# A nanobody meets a thioesterase domain

A valine sits between two glutamates on one strand of this target, a greasy spot with a negative charge on either side. The target is a thioesterase domain-containing protein from Trichosporonaceae, and the starting nanobody gathers three CDR2 phenylalanines around that valine.

Target: MATETEQRQQQDTATDSRTRTMVPAVEEDTVLLARWLRRMPFAGDTFASSCRAIEAEPLPPINAKGGRDAEGWTAVYEVTVKPEWVNGMGGLHGAAAAWIVDMFTNTSINRLATDTWNPWGPSINIEMNYYAPAMIGTRLRVETVIERMGASISTCRCLISDATTGRRVAGGMHTTMRPAGRKHNPNILLLPERKKPFAKL

Starting nanobody: DVQLVESGGGVVQPGGSLRLSCVASGYTFGINSMGWYRQAPGKEREKVAHISFFGSAFYADSAKGRFTISRDESKNTVYLQMNSLRPEDTAAYYCRARDSAKSADYWGQGTLVTVSS

Structure prediction before any mutation:
């Protein structure tokens, strides 16, 4: 049987990829995402059990300082609402939405690391807005956008929406601060850049 | 499906200005972002600017300081004000919208911008 990577490459080759702005994920990306989320003792297993990597823009090129000029960089993930994530009214609990914002913005920030630069750091602020309920079984589209990535402060925004209807469920902003002097650890590039660029071949 | 109609392209001299407009119709189910891309002859299509779901604007290096993107969400319209135009800005300019529910780009037909004496 053809692997998922081979099937995805054949699909990409058969279409005019010049018109796409995002690189679709492959199943290996979902496996790596799930492994990354499971590292979190707080709720990692339950969120990993229904997560999927969907797509991301190509990684920005490495700049002269060894980092990336990543403002605007967009990545998309999916989770499906499980029974243990709901509040007393049967919809997605506000704390579960906050967990999604926390972890998926951290995932996107971590994906931007280079051999010499890691923009990740502990949280200093998470702001949440809540728009609509999401019931058990709802596929949640989780879109992250890097808003700012300075020398020590990174801000990443997240929108959670119903992947079927487009209705906005919740959104948030996650601000992190990179500790001074922290050694870079490039061994966890959770979701590697795919070699097929937007304008492939 | 979303339909995008661009306008505002034309021929200008170096240093001139143009304002591009793009009106989205057909749908508004969660259009999360809108933006402008361009393609010069023989080159790959490249991002110029976009506005994300939270309303912030982002620019390619070639556009910073000269171009301004804005959006009127009530009309599903995005604008690109292009100032201090240079011959290297000559390209077809395409409006792009992204659906909040689908992994799909919607594109306009393009509007031609020519910067020459």
């Amino acid at each position: 049987m053809a692997t998922e990577t081979e099937q995805r490459q054949q699909q990409d080759t058969a279409t005019d990829s010049r018109t796409r702005t995002m690189v679709p994920a492959v199943e290996e990306d979902t496996v790596l995402l799930a492994r990354w989320l499971r590292r979190m003792p707080f709720a990692g297993d339950t969120f990993a059990s229904s997560c999927r990597a969907i797509e991301a823009e190509p990684l920005p090129p490495i700049n002269a300082k060894g980092g990336r000029d990543a403002e605007g960089w967009t990545a998309v993930y999916e989770v499906t609402v499980k029974p243990e994530w709901v509040n007393g009214m049967g919809g997605l609990h506000g704390a579960a939405a906050a967990w999604i914002v926390d972890m998926f913005t951290n995932t996107s920030i971590n994906r931007l690391a280079t051999d010499t630069w890691n923009p990740w750091g502990p949280s200093i602020n998470i702001e949440m807005n809540y728009y609509a309920p999401a019931m058990i079984g709802t596929r949640l589209r989780v879109e992250t956008v890097i808003e700012r990535m300075g020398a020590s402060i990174s801000t990443c925004r997240c929108l959670i929406s119903d992947a079927t209807t487009g209705r906005r469920v919740a959104g948030g902003m996650h601000t992190t601060m990179r500790p001074a002097g922290r050694k870079h650890n490039p061994n966890i590039l959770l979701l590697p850049e795919r070699k097929k660029p937007f304008a492939k071949l | 499906d979303v339909q995008l109609v661009e306008s505002g392209g034309g021929v200008v001299q170096p240093g001139g200005s143009l304002r591009l407009s793009c009106v989205a119709s057909g749908y508004t189910f969660g259009i999360n972002s809108m933006g402008w891309y361009r393609q010069a002859p023989g080159k790959e299509r490249e991002k110029v600017a976009h506005i994300s779901f939270f309303g912030s604007a982002f620019y390619a290096d070639s556009a910073k300081g000269r171009f301004t993107i804005s959006r009127d969400e009530s009309k599903n319209t995005v604008y690109l004000q292009m100032n201090s135009l240079r011959p290297e800005d000559t390209a077809a300019y395409y409006c792009r919208a992204r659906d909040s529910a689908k992994s799909a780009d919607y594109w306009g037909q393009g509007t031609l911008v020519t910067v020459s004496s």

All structures and outcomes here come from computation, not experiment. Numbering is sequential along each chain and follows no antibody scheme. Every substitution is made in the incumbent, the best nanobody so far, and is kept only if the variant outperforms it.

## Across the three binding loops

Phenylalanine 53 to leucine with aspartate 105 to isoleucine is predicted to impair binding severely. Phe53 lies across the target's strands, including Val145 and Leu159, while Asp105 hydrogen-bonds to target Thr21. The variant has no reliable modelled pose, and neither substitution can be singled out.

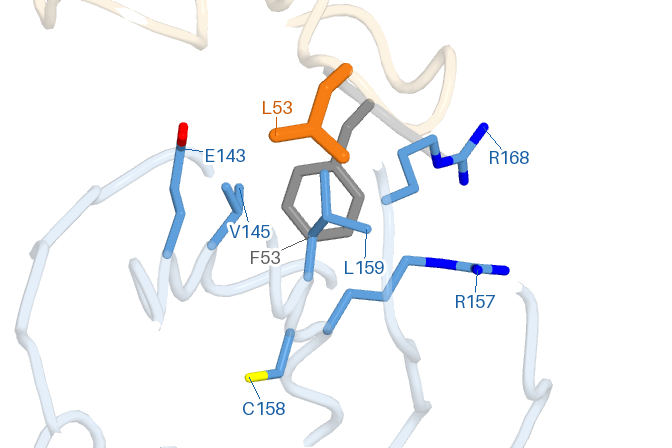
Phenylalanine 53 (gray) to leucine (orange), with target residues including Val145 and Leu159 in blue. Dashes in these pictures mark polar contacts in a single prediction; only those that persist from model to model count as bonds in the text.

Phenylalanine 58 to leucine with aspartate 105 to tyrosine underperforms badly in silico. Phe58 normally covers target Glu71, Gly72, Val145 and Glu147. Losing that ring or crowding target Thr21 could be responsible, but the pose is too uncertain to tell.

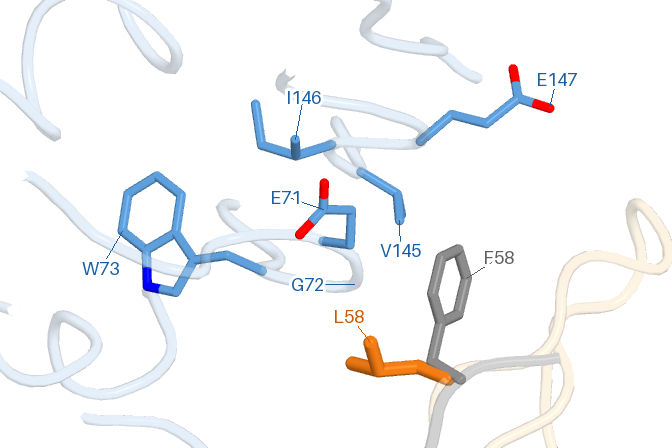
Phenylalanine 58 to leucine, overlaid on the earlier pose beside target Glu71, Gly72 and Val145.

Asparagine 32 to serine with methionine 34 to alanine is expected to give a weaker binder. Asn32's hydrogen bond to target Glu143 disappears, plausibly because serine is too short. Position 34 makes no lasting target contact either way.

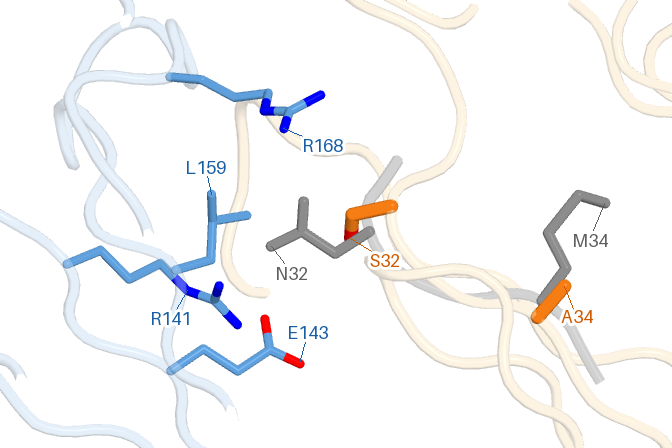
Asparagine 32 to serine and methionine 34 to alanine, with target Arg141 and Glu143.

Alanine 101 to valine is predicted to improve binding and is carried forward. Alanine only grazes the target, whereas Val101 rests against target Ala163 and Gly166 and bonds through its backbone to target Arg141. The branched side chain may seat CDR3 more snugly. Elsewhere, binder Ser56 gains a hydrogen bond to target Glu147.

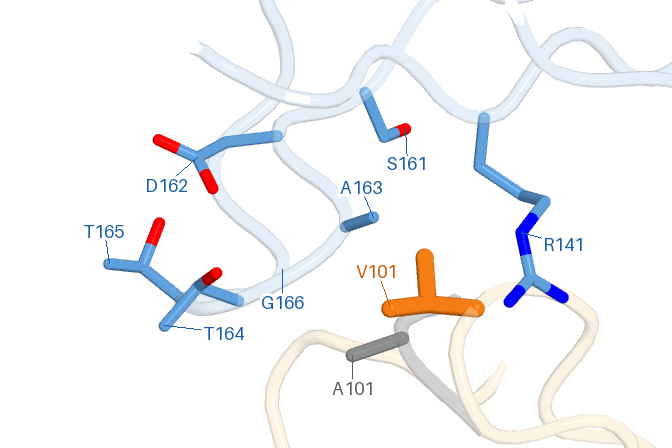
Alanine 101 to valine, beside target Arg141, Ala163 and Gly166.

Threonine 28 to asparagine with aspartate 105 to glutamate outperforms in silico, and both join the incumbent. Position 28 stays off the target. The longer Glu105 keeps the bonds to target Thr21 and also reaches the target's Arg20 and Met22 backbone. That makes it the likelier contributor, though it is not tested alone.

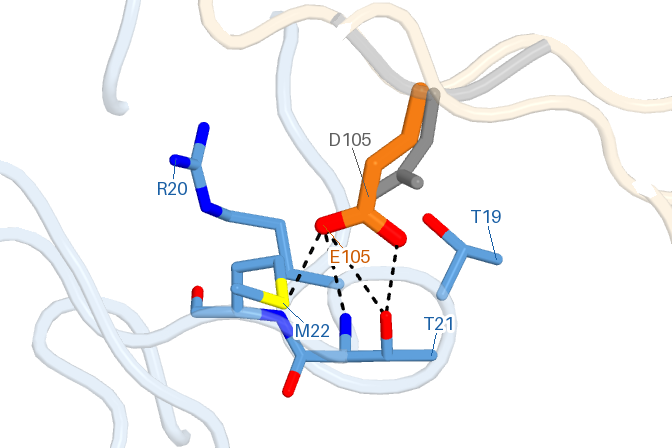
Aspartate 105 to glutamate, beside target Arg20, Thr21 and Met22.

## CDR2 and CDR3 on the target's strands

Serine 56 to arginine with serine 103 to asparagine is expected to give a much weaker binder. The serines hydrogen-bond to target Glu147 and Arg141, respectively. Larger residues may not fit, but no dependable pose emerges to show it.

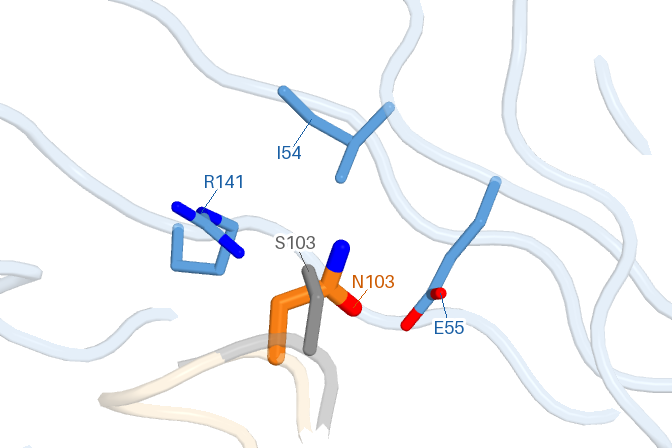
Serine 103 to asparagine, overlaid on the earlier pose near target Glu55 and Arg141.

Valine 101 to tyrosine is predicted to impair binding sharply. Tyrosine keeps valine's contacts and adds target Thr164 and Thr165, while binder Phe29 loses target Gly166. The ring may be too bulky here, even though it touches more of the target.

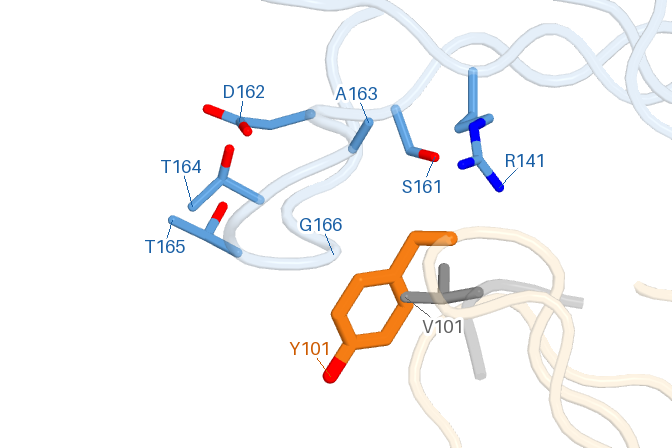
Valine 101 to tyrosine, along the target loop from Ala163 to Gly166.

Serine 100 to asparagine underperforms in silico. It preserves the hydrogen bonds to target Arg141 and Glu143 and adds contact with target Val76. However, binder Arg98 loses its salt bridge to target Glu143, and binder Phe29 loses packing, suggesting that the extra size disturbs neighbors.

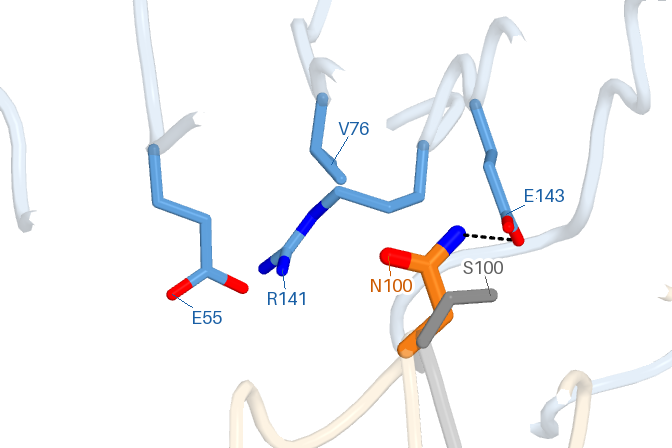
Serine 100 to asparagine, near target Val76, Arg141 and Glu143.

With phenylalanine 53 to isoleucine and serine 56 to tyrosine, the nanobody is expected to be a far weaker binder. Tyr56 still engages target Glu147, but Ile53 leaves the ring's patch for target Arg168. That vacancy is a plausible cause, though tyrosine may contribute.

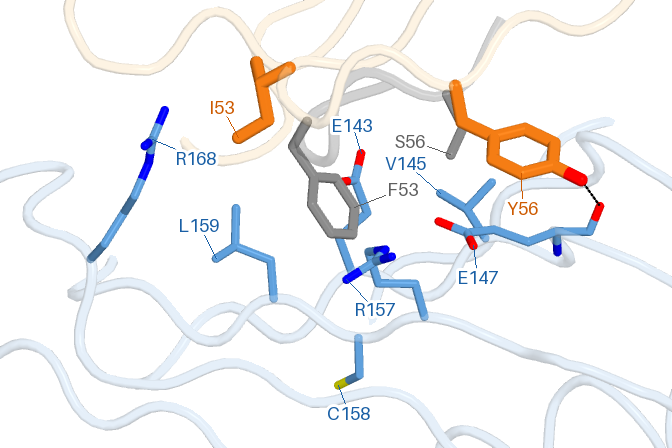
Phenylalanine 53 to isoleucine and serine 56 to tyrosine, with target Val145, Glu147 and Arg168.

Phenylalanine 53 to glycine with arginine 96 to proline underperforms heavily in silico. Gly53 trades all the ring's packing for a backbone bond to target Arg168, and Pro96 loses arginine's hydrogen bond to target Thr21. The nanobody settles differently, perhaps because both supports are gone.

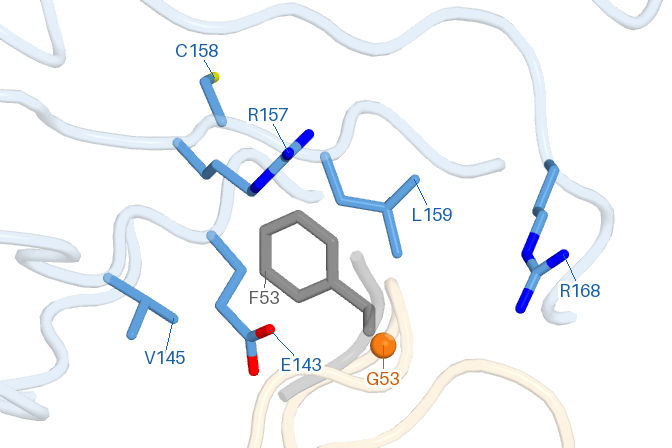
Phenylalanine 53 to glycine, with target Val145, Leu159 and Arg168.

Serine 100 to valine with lysine 102 to tryptophan is predicted to impair binding greatly. Val100 has no hydroxyl to offer target Glu143, and position 102 has no stable partner before or after. The nanobody moves, and its Val101 loses hold of the target.

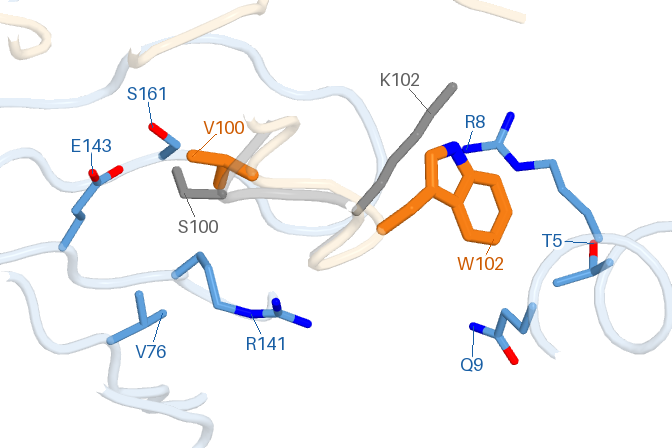
Serine 100 to valine and lysine 102 to tryptophan, with target Arg141 and Glu143.

Phenylalanine 53 to arginine, on its own, is expected to make a weaker binder. The ring's packing vanishes, the pose changes, and the new positive charge sits near target Arg168. Both lost burial and repulsion probably matter.

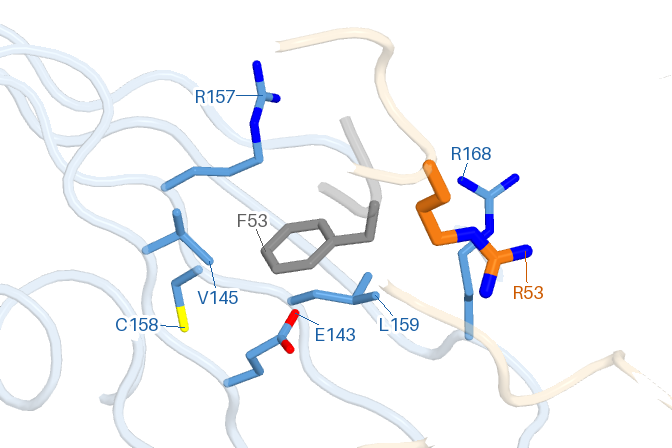
Phenylalanine 53 to arginine, with target Val145, Leu159 and Arg168.

Serine 52 to arginine with valine 101 to alanine underperforms by a wide margin in silico. Ser52 sits against target Val145, where arginine may lack room, and alanine undoes the earlier valine substitution. The variant cannot be placed reliably, so its contacts are unknown.

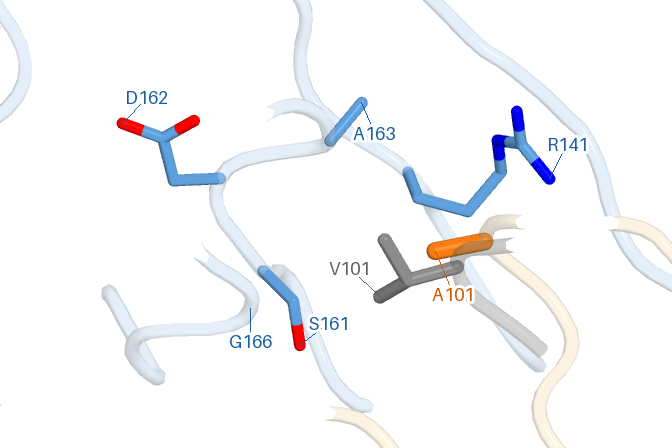
Valine 101 to alanine, overlaid on the earlier pose beside target Arg141, Ala163 and Gly166.

## CDR1 and CDR3 beside the target's Gly166 loop

Phenylalanine 29 to aspartate with arginine 98 to lysine is predicted to impair binding severely. Asp29 gives up the ring's contacts with target Thr164 through Gly166. Lys98 pairs with target Glu55 instead of Glu143 and approaches the target's like-charged Arg141. Either change could explain the displaced pose.

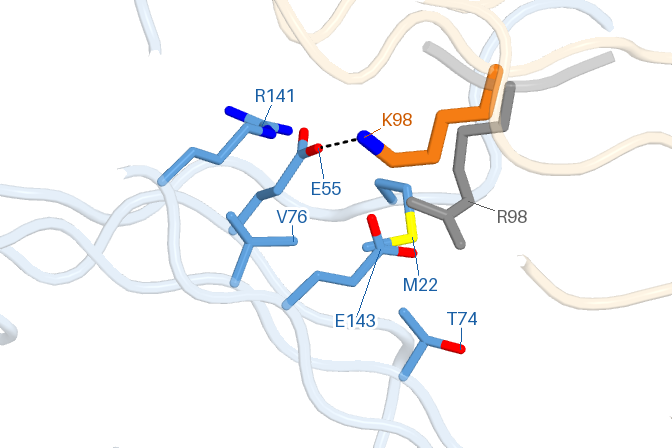
Arginine 98 to lysine, among target Glu55, Arg141 and Glu143.

Phenylalanine 29 to proline leaves predicted binding about the same, so the incumbent stays. Proline touches only Gly166 of the target loop, suggesting that the ring's wider contacts add little.

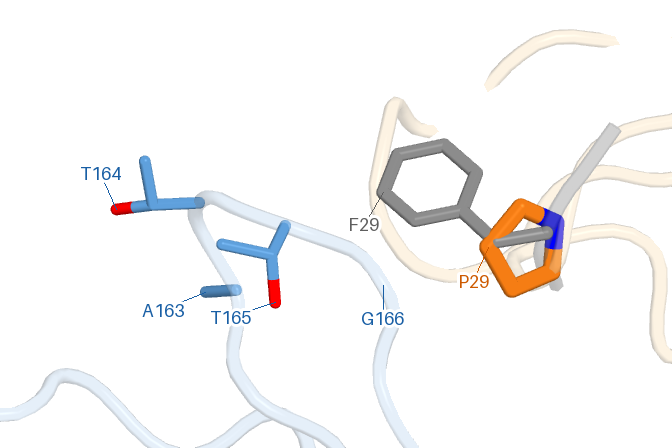
Phenylalanine 29 to proline, beside target Thr164, Thr165 and Gly166.

Phenylalanine 29 to tryptophan with isoleucine 31 to glycine roughly ties in silico and is not kept. Trp29 finds no lasting contact, and position 31 remains peripheral. Binder Asn32 loses its bond to target Glu143, perhaps offset by a new one from the Phe53 backbone to target Arg168.

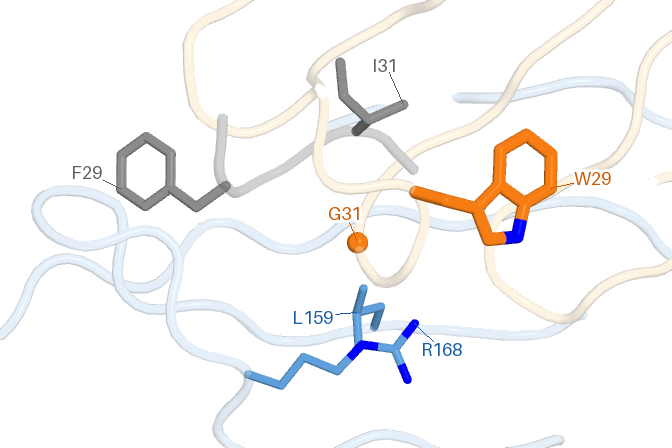
Phenylalanine 29 to tryptophan and isoleucine 31 to glycine, with target Leu159 and Arg168 and the old binder overlaid on the new pose.

Isoleucine 31 to arginine with valine 101 to alanine is expected to give a weaker binder. Arg31 gains a backbone bond to target Arg168 but brings like charges together. Ala101 loses valine's packing against target Ala163 and Gly166, and the nanobody repositions. Both substitutions may carry a cost.

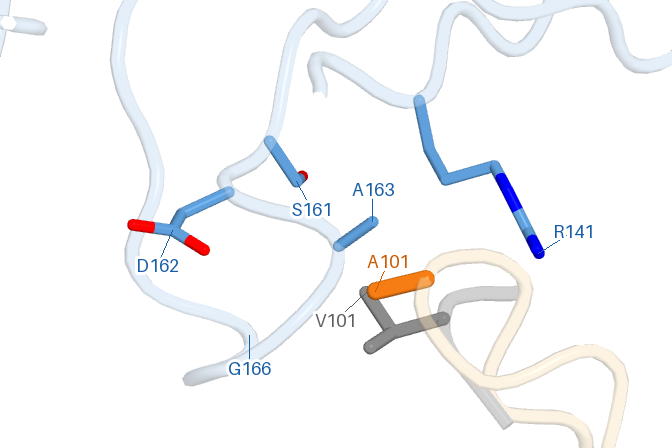
Valine 101 to alanine, near target Arg141, Ala163 and Gly166.

Phenylalanine 29 to valine with serine 56 to glycine outperforms in silico and becomes the incumbent. Val29 only brushes target Gly166, and Gly56 drops the hydrogen bond to target Glu147. The contacts do not explain the gain, and neither substitution can be credited alone.

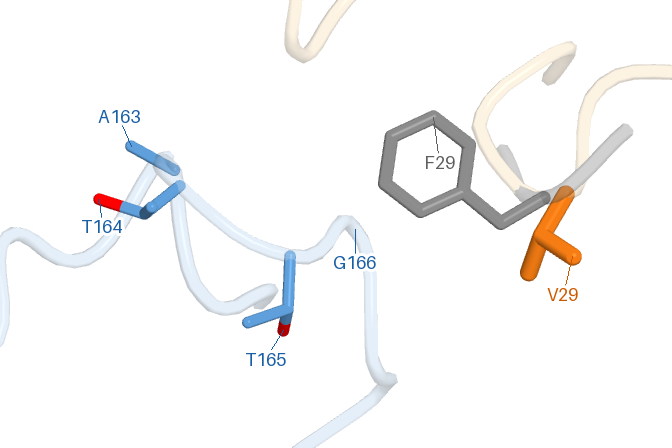
Phenylalanine 29 to valine, beside target Thr164, Thr165 and Gly166.

## The whole interface

That variant is the best overall and is expected to be a much stronger binder than the starting nanobody. It carries Asn28, Val29, Gly56, Val101 and Glu105.

Final nanobody: DVQLVESGGGVVQPGGSLRLSCVASGYNVGINSMGWYRQAPGKEREKVAHISFFGGAFYADSAKGRFTISRDESKNTVYLQMNSLRPEDTAAYYCRARDSVKSAEYWGQGTLVTVSS

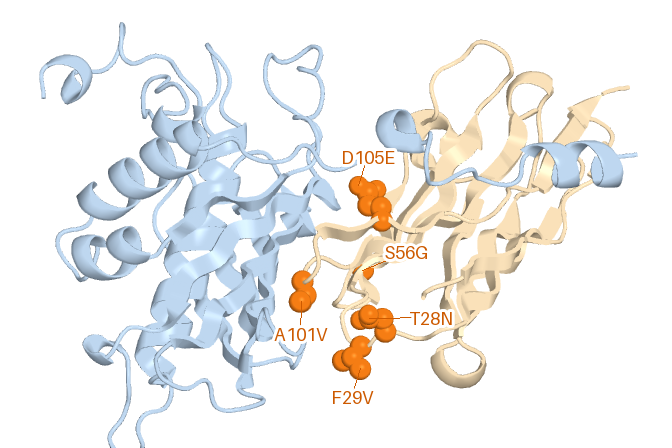
The final complex, with the target pale blue, the binder pale orange and the substituted side chains as orange spheres.

The predictions favor an aromatic center, with binder Phe53, Phe54 and Phe58 around target Val145. The evidence is best for Phe53: every variant replacing it underperforms, although only arginine is tried alone.

Around that center, they favor polar partners for target Glu143, supplied by binder Asn32, Arg98 and a small Ser100. Binder position 101 suits a medium-sized hydrophobic side chain, with valine ahead of both alanine and tyrosine. At binder position 105, the favored design uses glutamate to reach the backbone of target Thr21 and Met22, while framework Tyr37 and Trp107 pack alongside.

Binder position 29 needs no ring, and position 56 needs no hydrogen bond. The predictions argue against stripping the ring from position 53, placing positive charge beside target Arg168, or going larger than serine at 100 and valine at 101, even when the extra bulk adds contacts.